Interviewer: The target is ADP-ribose pyrophosphatase from Bacillota: MELKETTISSEKIYDGIIISVEKDTVRLPNGNTSVREVVRHPGGVCVCAVDADLNLFFVRQFRYPYQMEILELPAGKLDKEGEDPYEGALRELKEETGIIAADMMPLGEIYPSVGFTDEVIHLYLAVNIEQKEQCLDEDEFINVEKIPLGKAVEMSLKGELRDAKTVACVLKAYIILEQLQREAEQSQGKEQ

The starting minibinder is: HPLTFREAVYAILEEAARVIDESRDKNERRYARGLLAFALFFVRRVGKPSFKEVIREVEEVLAR

Predicted starting complex, target first:
Amino acid sequence: MELKETTISSEKIYDGIIISVEKDTVRLPNGNTSVREVVRHPGGVCVCAVDADLNLFFVRQFRYPYQMEILELPAGKLDKEGEDPYEGALRELKEETGIIAADMMPLGEIYPSVGFTDEVIHLYLAVNIEQKEQCLDEDEFINVEKIPLGKAVEMSLKGELRDAKTVACVLKAYIILEQLQREAEQSQGKEQ
Amino acid sequence: HPLTFREAVYAILEEAARVIDESRDKNERRYARGLLAFALFFVRRVGKPSFKEVIREVEEVLAR
Repeated sequence: MELKETTISSEKIYDGIIISVEKDTVRLPNGNTSVREVVRHPGGVCVCAVDADLNLFFVRQFRYPYQMEILELPAGKLDKEGEDPYEGALRELKEETGIIAADMMPLGEIYPSVGFTDEVIHLYLAVNIEQKEQCLDEDEFINVEKIPLGKAVEMSLKGELRDAKTVACVLKAYIILEQLQREAEQSQGKEQ
Repeated sequence: HPLTFREAVYAILEEAARVIDESRDKNERRYARGLLAFALFFVRRVGKPSFKEVIREVEEVLAR
């Protein structure tokens, strides 16, 4: 079955500081027309930074659309079209938490809301980190919280973490770290 | 028979070092470096003296 929808026309109805909004007329696979409301977004990054004691570094900040403080992993939007997400992730991690990582493992991409936005969030896992001072933008207010990996996973499973990119990144990081930890423990016994 | 943890780390090291030195794709090199950083993280946590050479070799590759 053909699924593709084709754009007949596109009208930009809002052009904002971060996002733009289009109202598109499309042709459906059955030949009928319909409307699609699309939010264009420059994309984002999210980093799970892990210290030697398996603590994660979270940020807490006020999220205006939800009118509450939300606990999430360090994250941010890409600053301009074509920005290298890997470099953007390093930048956001340092700015929000003061953490520097020389190397990160990409954990893939997620689409946070496929029904109305083209936002893509690039996920990363950073180990062997160094702590420096935060360097927040003048309109940013962020508190850093250090949470053990096991607690962060428990919070994710209980629905206490509500930010989608955070849950995805924590759980991906946990699976990778847990698998390697188990292999290391088994190897200790064998190498005696 | 299955690889020991040490043998697995060396297999990762050899392939990652090849990718870092030879790949023209910066994202492939970044992935290889990230994998080595993870291997280093866990080898350090194990803390056995027998892993000193592995740690040095991984650190050398990451320094490239």

Designer: Every structure and binding outcome here comes from computation, not experiment.

Interviewer: Which binds more tightly, the binder's R30Y variant or the starting baseline?

Designer: The baseline is predicted to. R30, on binder helix 2, forms salt bridges with target D84 and E87. Tyrosine still lies against target Y86 and hydrogen-bonds to D84, but this acidic patch probably prefers a positive charge.

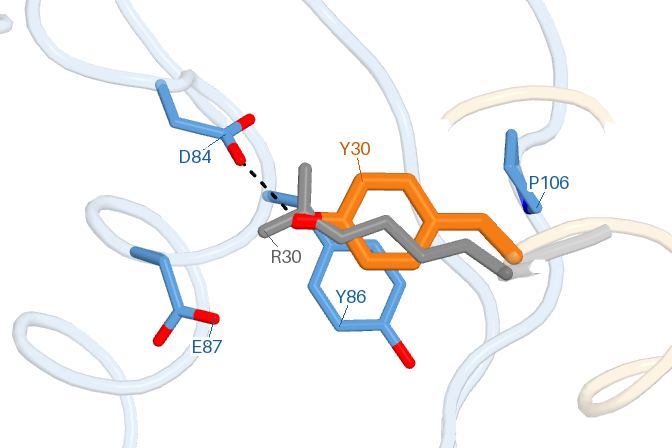
R30Y, with the old side chain gray, the new one orange, and target D84, Y86, E87 and P106 blue. Dashes in these pictures mark polar contacts in a single prediction; only those that persist from model to model count as bonds in the text.

Interviewer: Does R30H with F41A favor or disfavor binding?

Designer: It strongly disfavors predicted binding. No reliable bound arrangement emerges, so the new contacts are unknown. Histidine is mostly uncharged, and alanine removes a helix 2 ring that rests on target L54, V127 and L177. Either could matter.

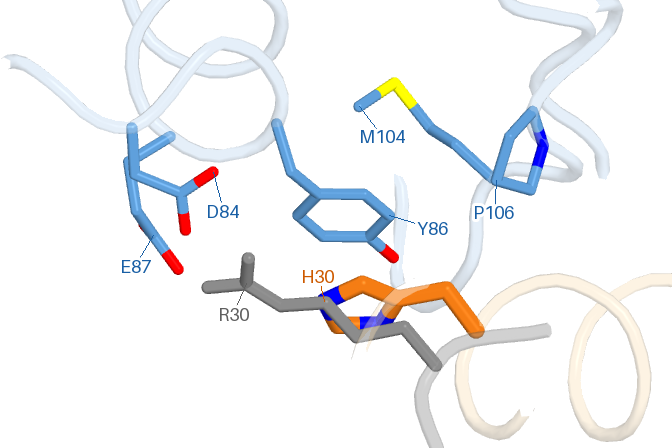
R30H near target D84, Y86 and E87.

Interviewer: In what direction, if any, does F38Y move binding?

Designer: It is predicted to stay put. On helix 2, tyrosine keeps target M105 and L180 but trades L125, V127 and L177 for packing and a backbone hydrogen bond at I176. The changes may cancel.

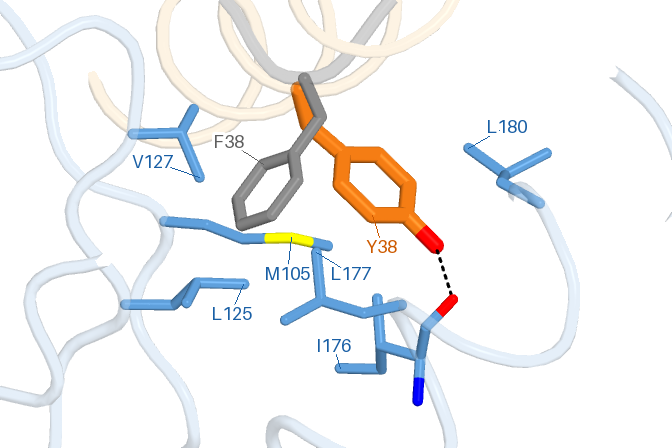
F38Y among target M105, L125, V127, I176, L177 and L180.

Interviewer: Is the binder improved by R30L with L40S?

Designer: It appears not; predicted binding worsens greatly, and the binder cannot be placed with confidence. Leucine cannot form R30's salt bridges. L40 only grazes target N128, but serine might destabilize helix 2. Their effects cannot be separated.

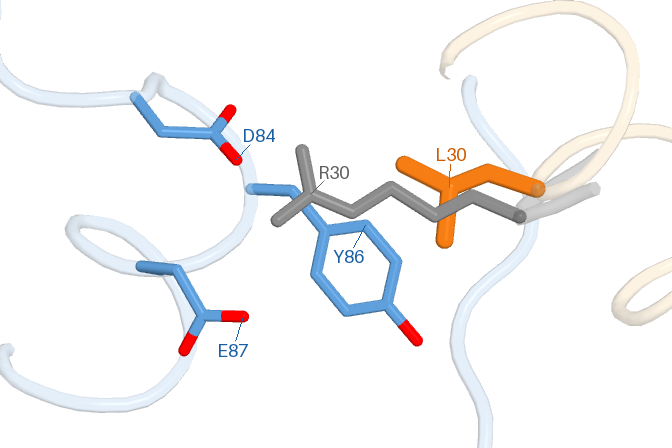
R30L beside target D84, Y86 and E87.

Interviewer: What follows from A39I?

Designer: Improvement, as modelled, making this the baseline. Neither side chain at this helix 2 position steadily touches the target, so the effect may come through helix packing. Binder F41 gains target V50 and binder F42 gains target A184, while binder F38 loses target V127.

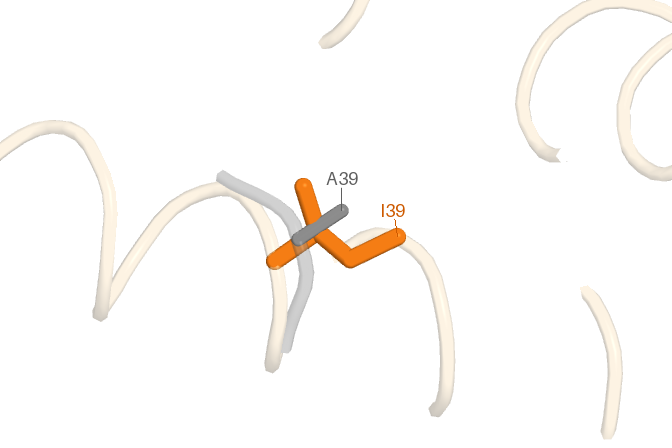
A39I, with no target residue close enough to draw.

Interviewer: Compare K48E with that baseline: which binds more tightly?

Designer: Neither; the predictions look equivalent. The loop lysine leans on target Q188, whereas glutamate finds no lasting partner, suggesting that contact is dispensable.

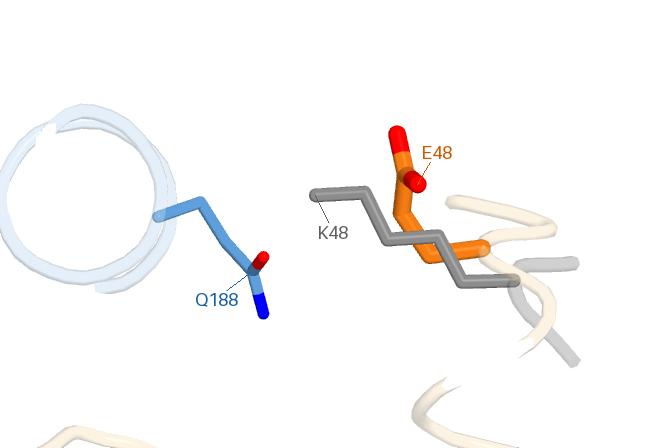
K48E near target Q188.

Interviewer: Does F41I favor or disfavor binding?

Designer: It heavily disfavors computed binding. Phenylalanine spans target V50, D51, L54 and V127; isoleucine reaches only V127. Neighboring contacts rearrange, and binder A37 loses its backbone hydrogen bond to target N128. This patch seems to need the ring's breadth.

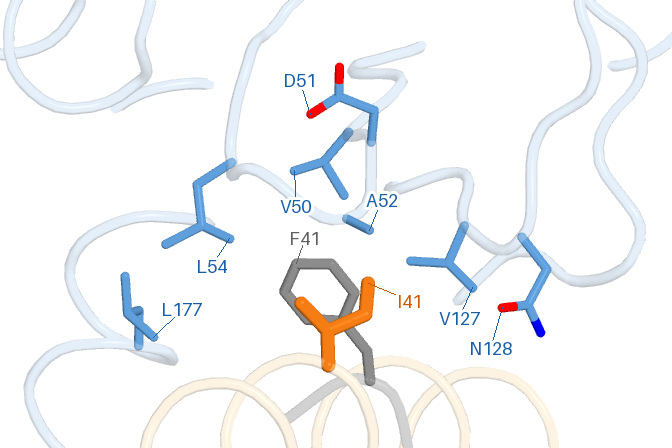
F41I facing target V50, D51, L54, V127 and N128.

Interviewer: Which way, if any, does R45V move binding?

Designer: Neither way, by prediction. R45 on helix 2 hydrogen-bonds to the backbone of target A52 and lies against L54. Valine merely brushes A52, so those interactions apparently add little.

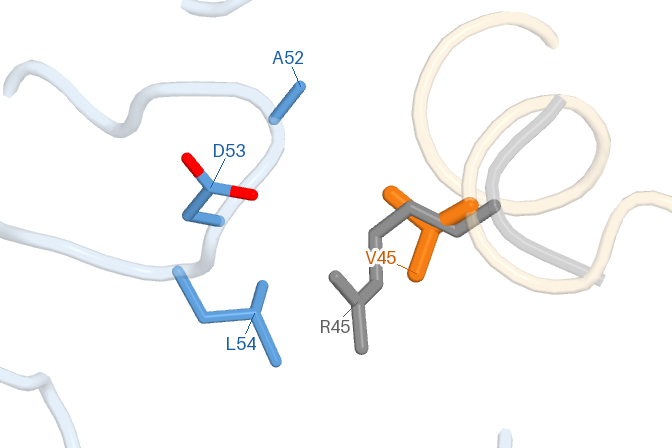
R45V beside target A52, D53 and L54.

Interviewer: Is the binder improved by F42I?

Designer: It appears so in the predictions, and F42I joins the baseline. This helix 2 position keeps target L180 and Q181, while binder V46 takes over its contact with target A184. Binder F5 and F41 gain target S187 and A52, respectively. A smaller hydrophobe may let its neighbors settle closer.

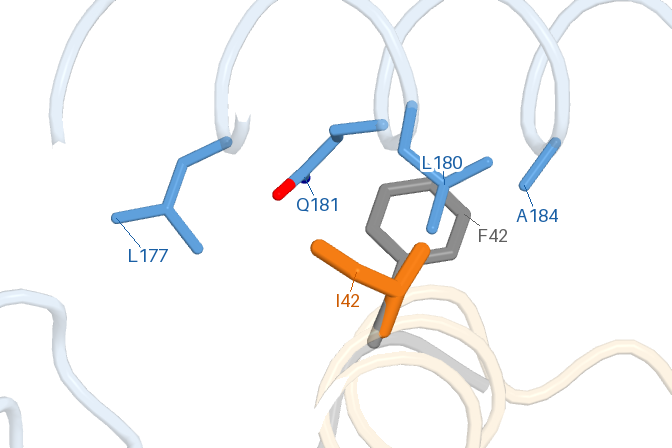
F42I against target L177, L180, Q181 and A184.

Interviewer: What verdict describes R33Y's effect on binding?

Designer: Decline, as computed. R33 on helix 2 both packs and forms a salt bridge with target D103. Tyrosine scarcely reaches it, and the missing charge pair is the likely cost.

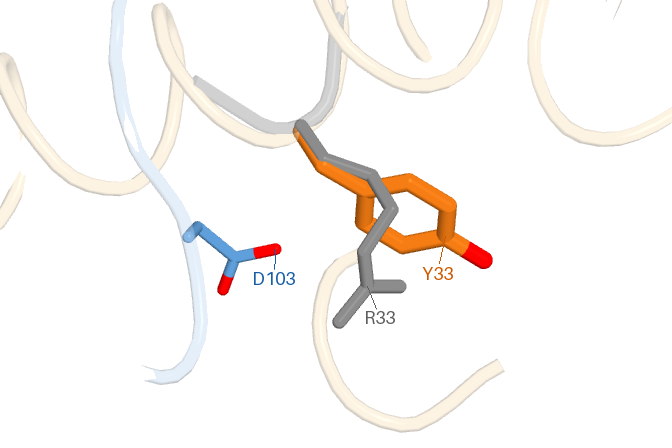
R33Y beside target D103.

Interviewer: Which binds more tightly, R33P or the baseline?

Designer: The baseline, by a wide predicted margin. The salt bridge to target D103 goes again, and proline probably distorts the helix too. Despite some new packing, binder A37 loses its hydrogen bond to target N128, and binder I42 loses target Q181.

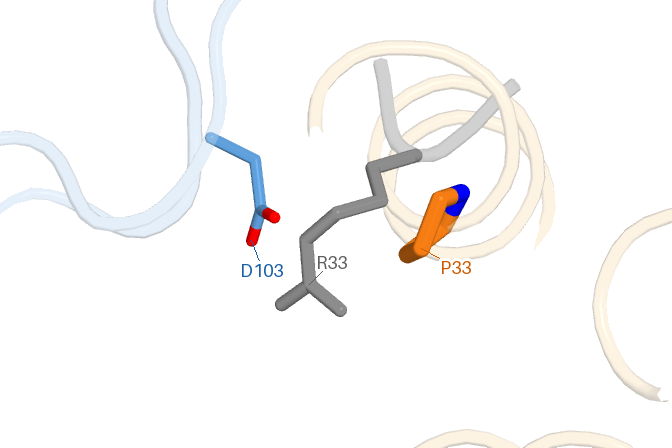
R33P beside target D103.

Interviewer: Does R6L with F38V favor or disfavor binding?

Designer: It favors predicted binding, and both enter the baseline. Position 6, on helix 1, has no stable target contact before or after. Valine keeps only target M105 and L125, giving up I176, L177 and L180. Binder Y31 and I42 gain target M105 and L177, respectively, while binder F5 loses target L180. Less bulk may improve the fit, but neither substitution can be credited alone.

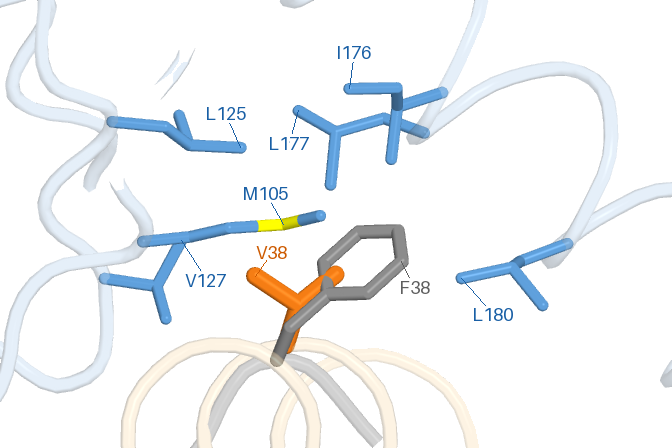
F38V among target M105, L125, I176, L177 and L180.

Interviewer: In what direction does K26D with Y31M move binding?

Designer: Modelled binding holds level. On helix 2, aspartate forfeits K26's salt bridge to target D84, while methionine covers target M105 and P106 as tyrosine does. That bridge may be expendable, or methionine may compensate.

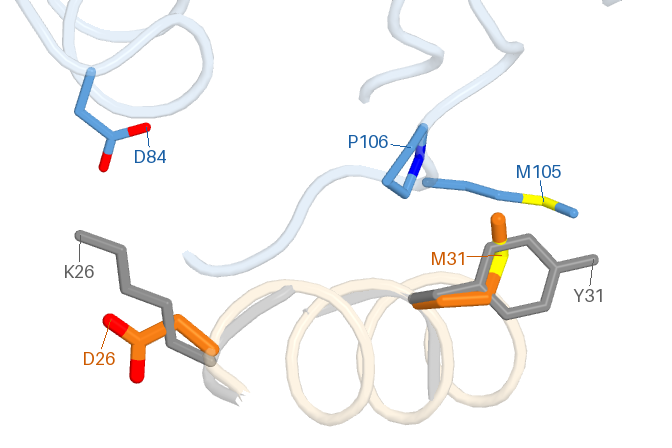
Y31M and K26D near target D84, M105 and P106.

Interviewer: Does R45P improve the binder?

Designer: It appears not; predicted binding worsens. Arginine's contacts with target A52, L54 and Q181 vanish, and binder F41 also loses A52. Since an earlier baseline tolerates valine here, proline's disturbance of the helix is a plausible cause.

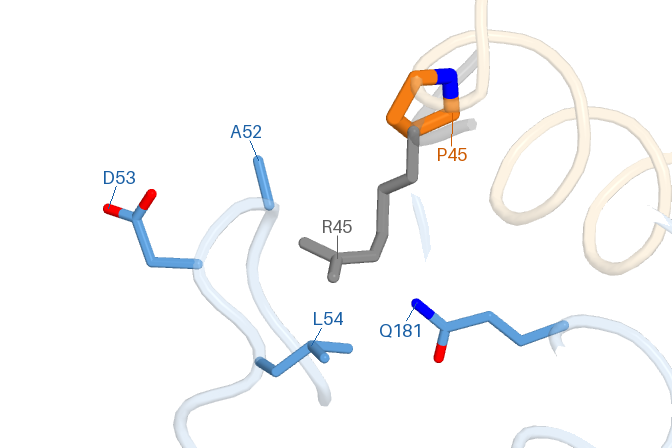
R45P near target A52, L54 and Q181.

Interviewer: What is the binding consequence of L35M?

Designer: None, as predicted. Both hydrophobic side chains only skim target M105 from helix 2.

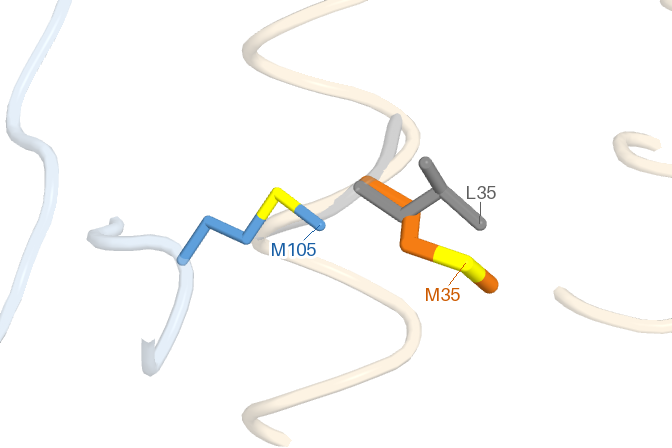
L35M beside target M105.

Interviewer: Which binds more tightly, F5Y with A37E or the baseline?

Designer: The baseline is expected to. On helix 1, tyrosine retains F5's packing on target E183, A184 and S187. On helix 2, glutamate adds a hydrogen bond to target N128 but presses against the similarly charged D103. Binder K48 gains a hydrogen bond to target S187, and binder R45 loses one to target Q181. Repulsion is plausible, though the pairing leaves the cause open.

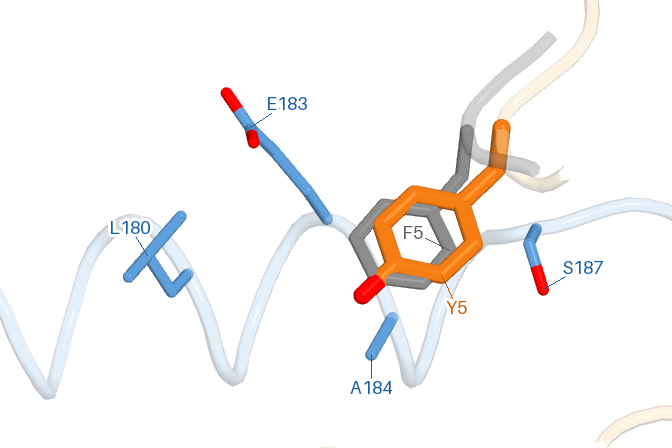
F5Y against target L180, E183, A184 and S187.

Interviewer: Does F5M with R30K favor or disfavor binding?

Designer: It sharply disfavors modelled binding. Methionine keeps target E183 and A184 but loses S187, while lysine preserves R30's salt bridges and packing. Binder K26 and Y31 lose target D84 and M105, respectively. These changes do not fully explain so large a drop.

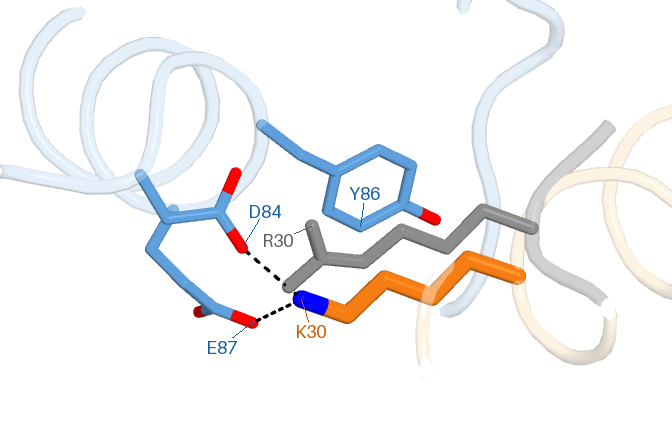
R30K beside target D84, Y86 and E87.

Interviewer: Which way, if any, does V58I move binding?

Designer: No shift is predicted. Neither residue at this helix 3 position makes lasting contact with the target.

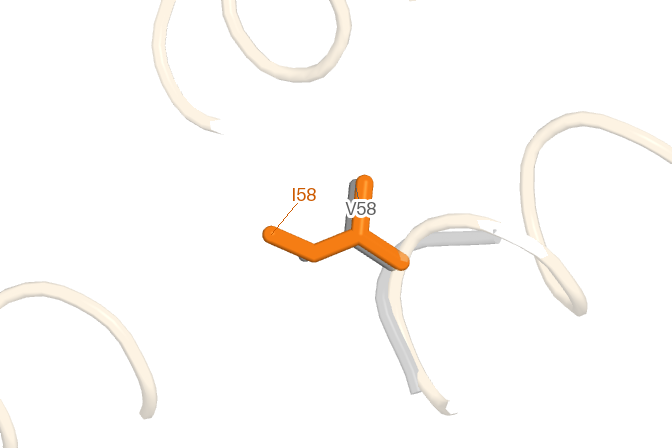
V58I, with no target residue near enough to show.

Interviewer: Which design ranks best overall?

Designer: The one carrying R6L, F38V, A39I and F42I. Its interface is confidently modelled, and its predicted binding is far better than the start's: HPLTFLEAVYAILEEAARVIDESRDKNERRYARGLLAVILFIVRRVGKPSFKEVIREVEEVLAR

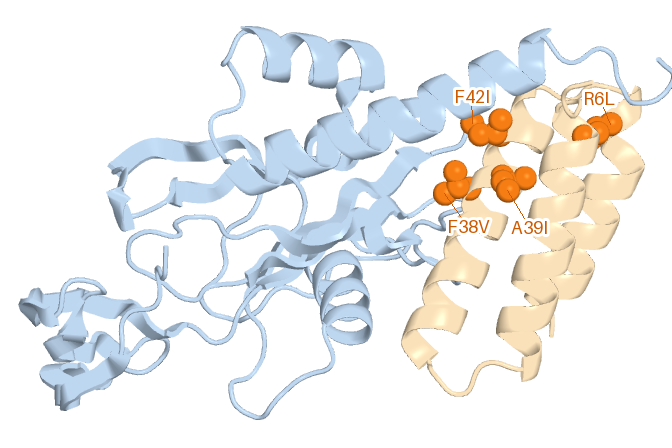
The final complex, with the target pale blue, the binder pale orange and the substituted side chains as orange spheres.

Interviewer: What does this target want from a binder?

Designer: The predictions favor an interface carried mainly by binder helix 2. Arginines at 30 and 33 meet the target's acidic D84, E87 and D103, and a broad aromatic ring at 41 covers target V50, L54 and V127. Nearby, they favor compact hydrophobes: isoleucine at 42 against target L177 and L180, isoleucine at 39 away from direct contact, and valine at 38, at least alongside L6. Binder F5 adds packing around target A184, though its separate value is unresolved.

They disfavor removing the charge at binder position 30 or 33, shrinking F41 and putting proline into helix 2. More tentatively, they argue against an acidic side chain beside target D103.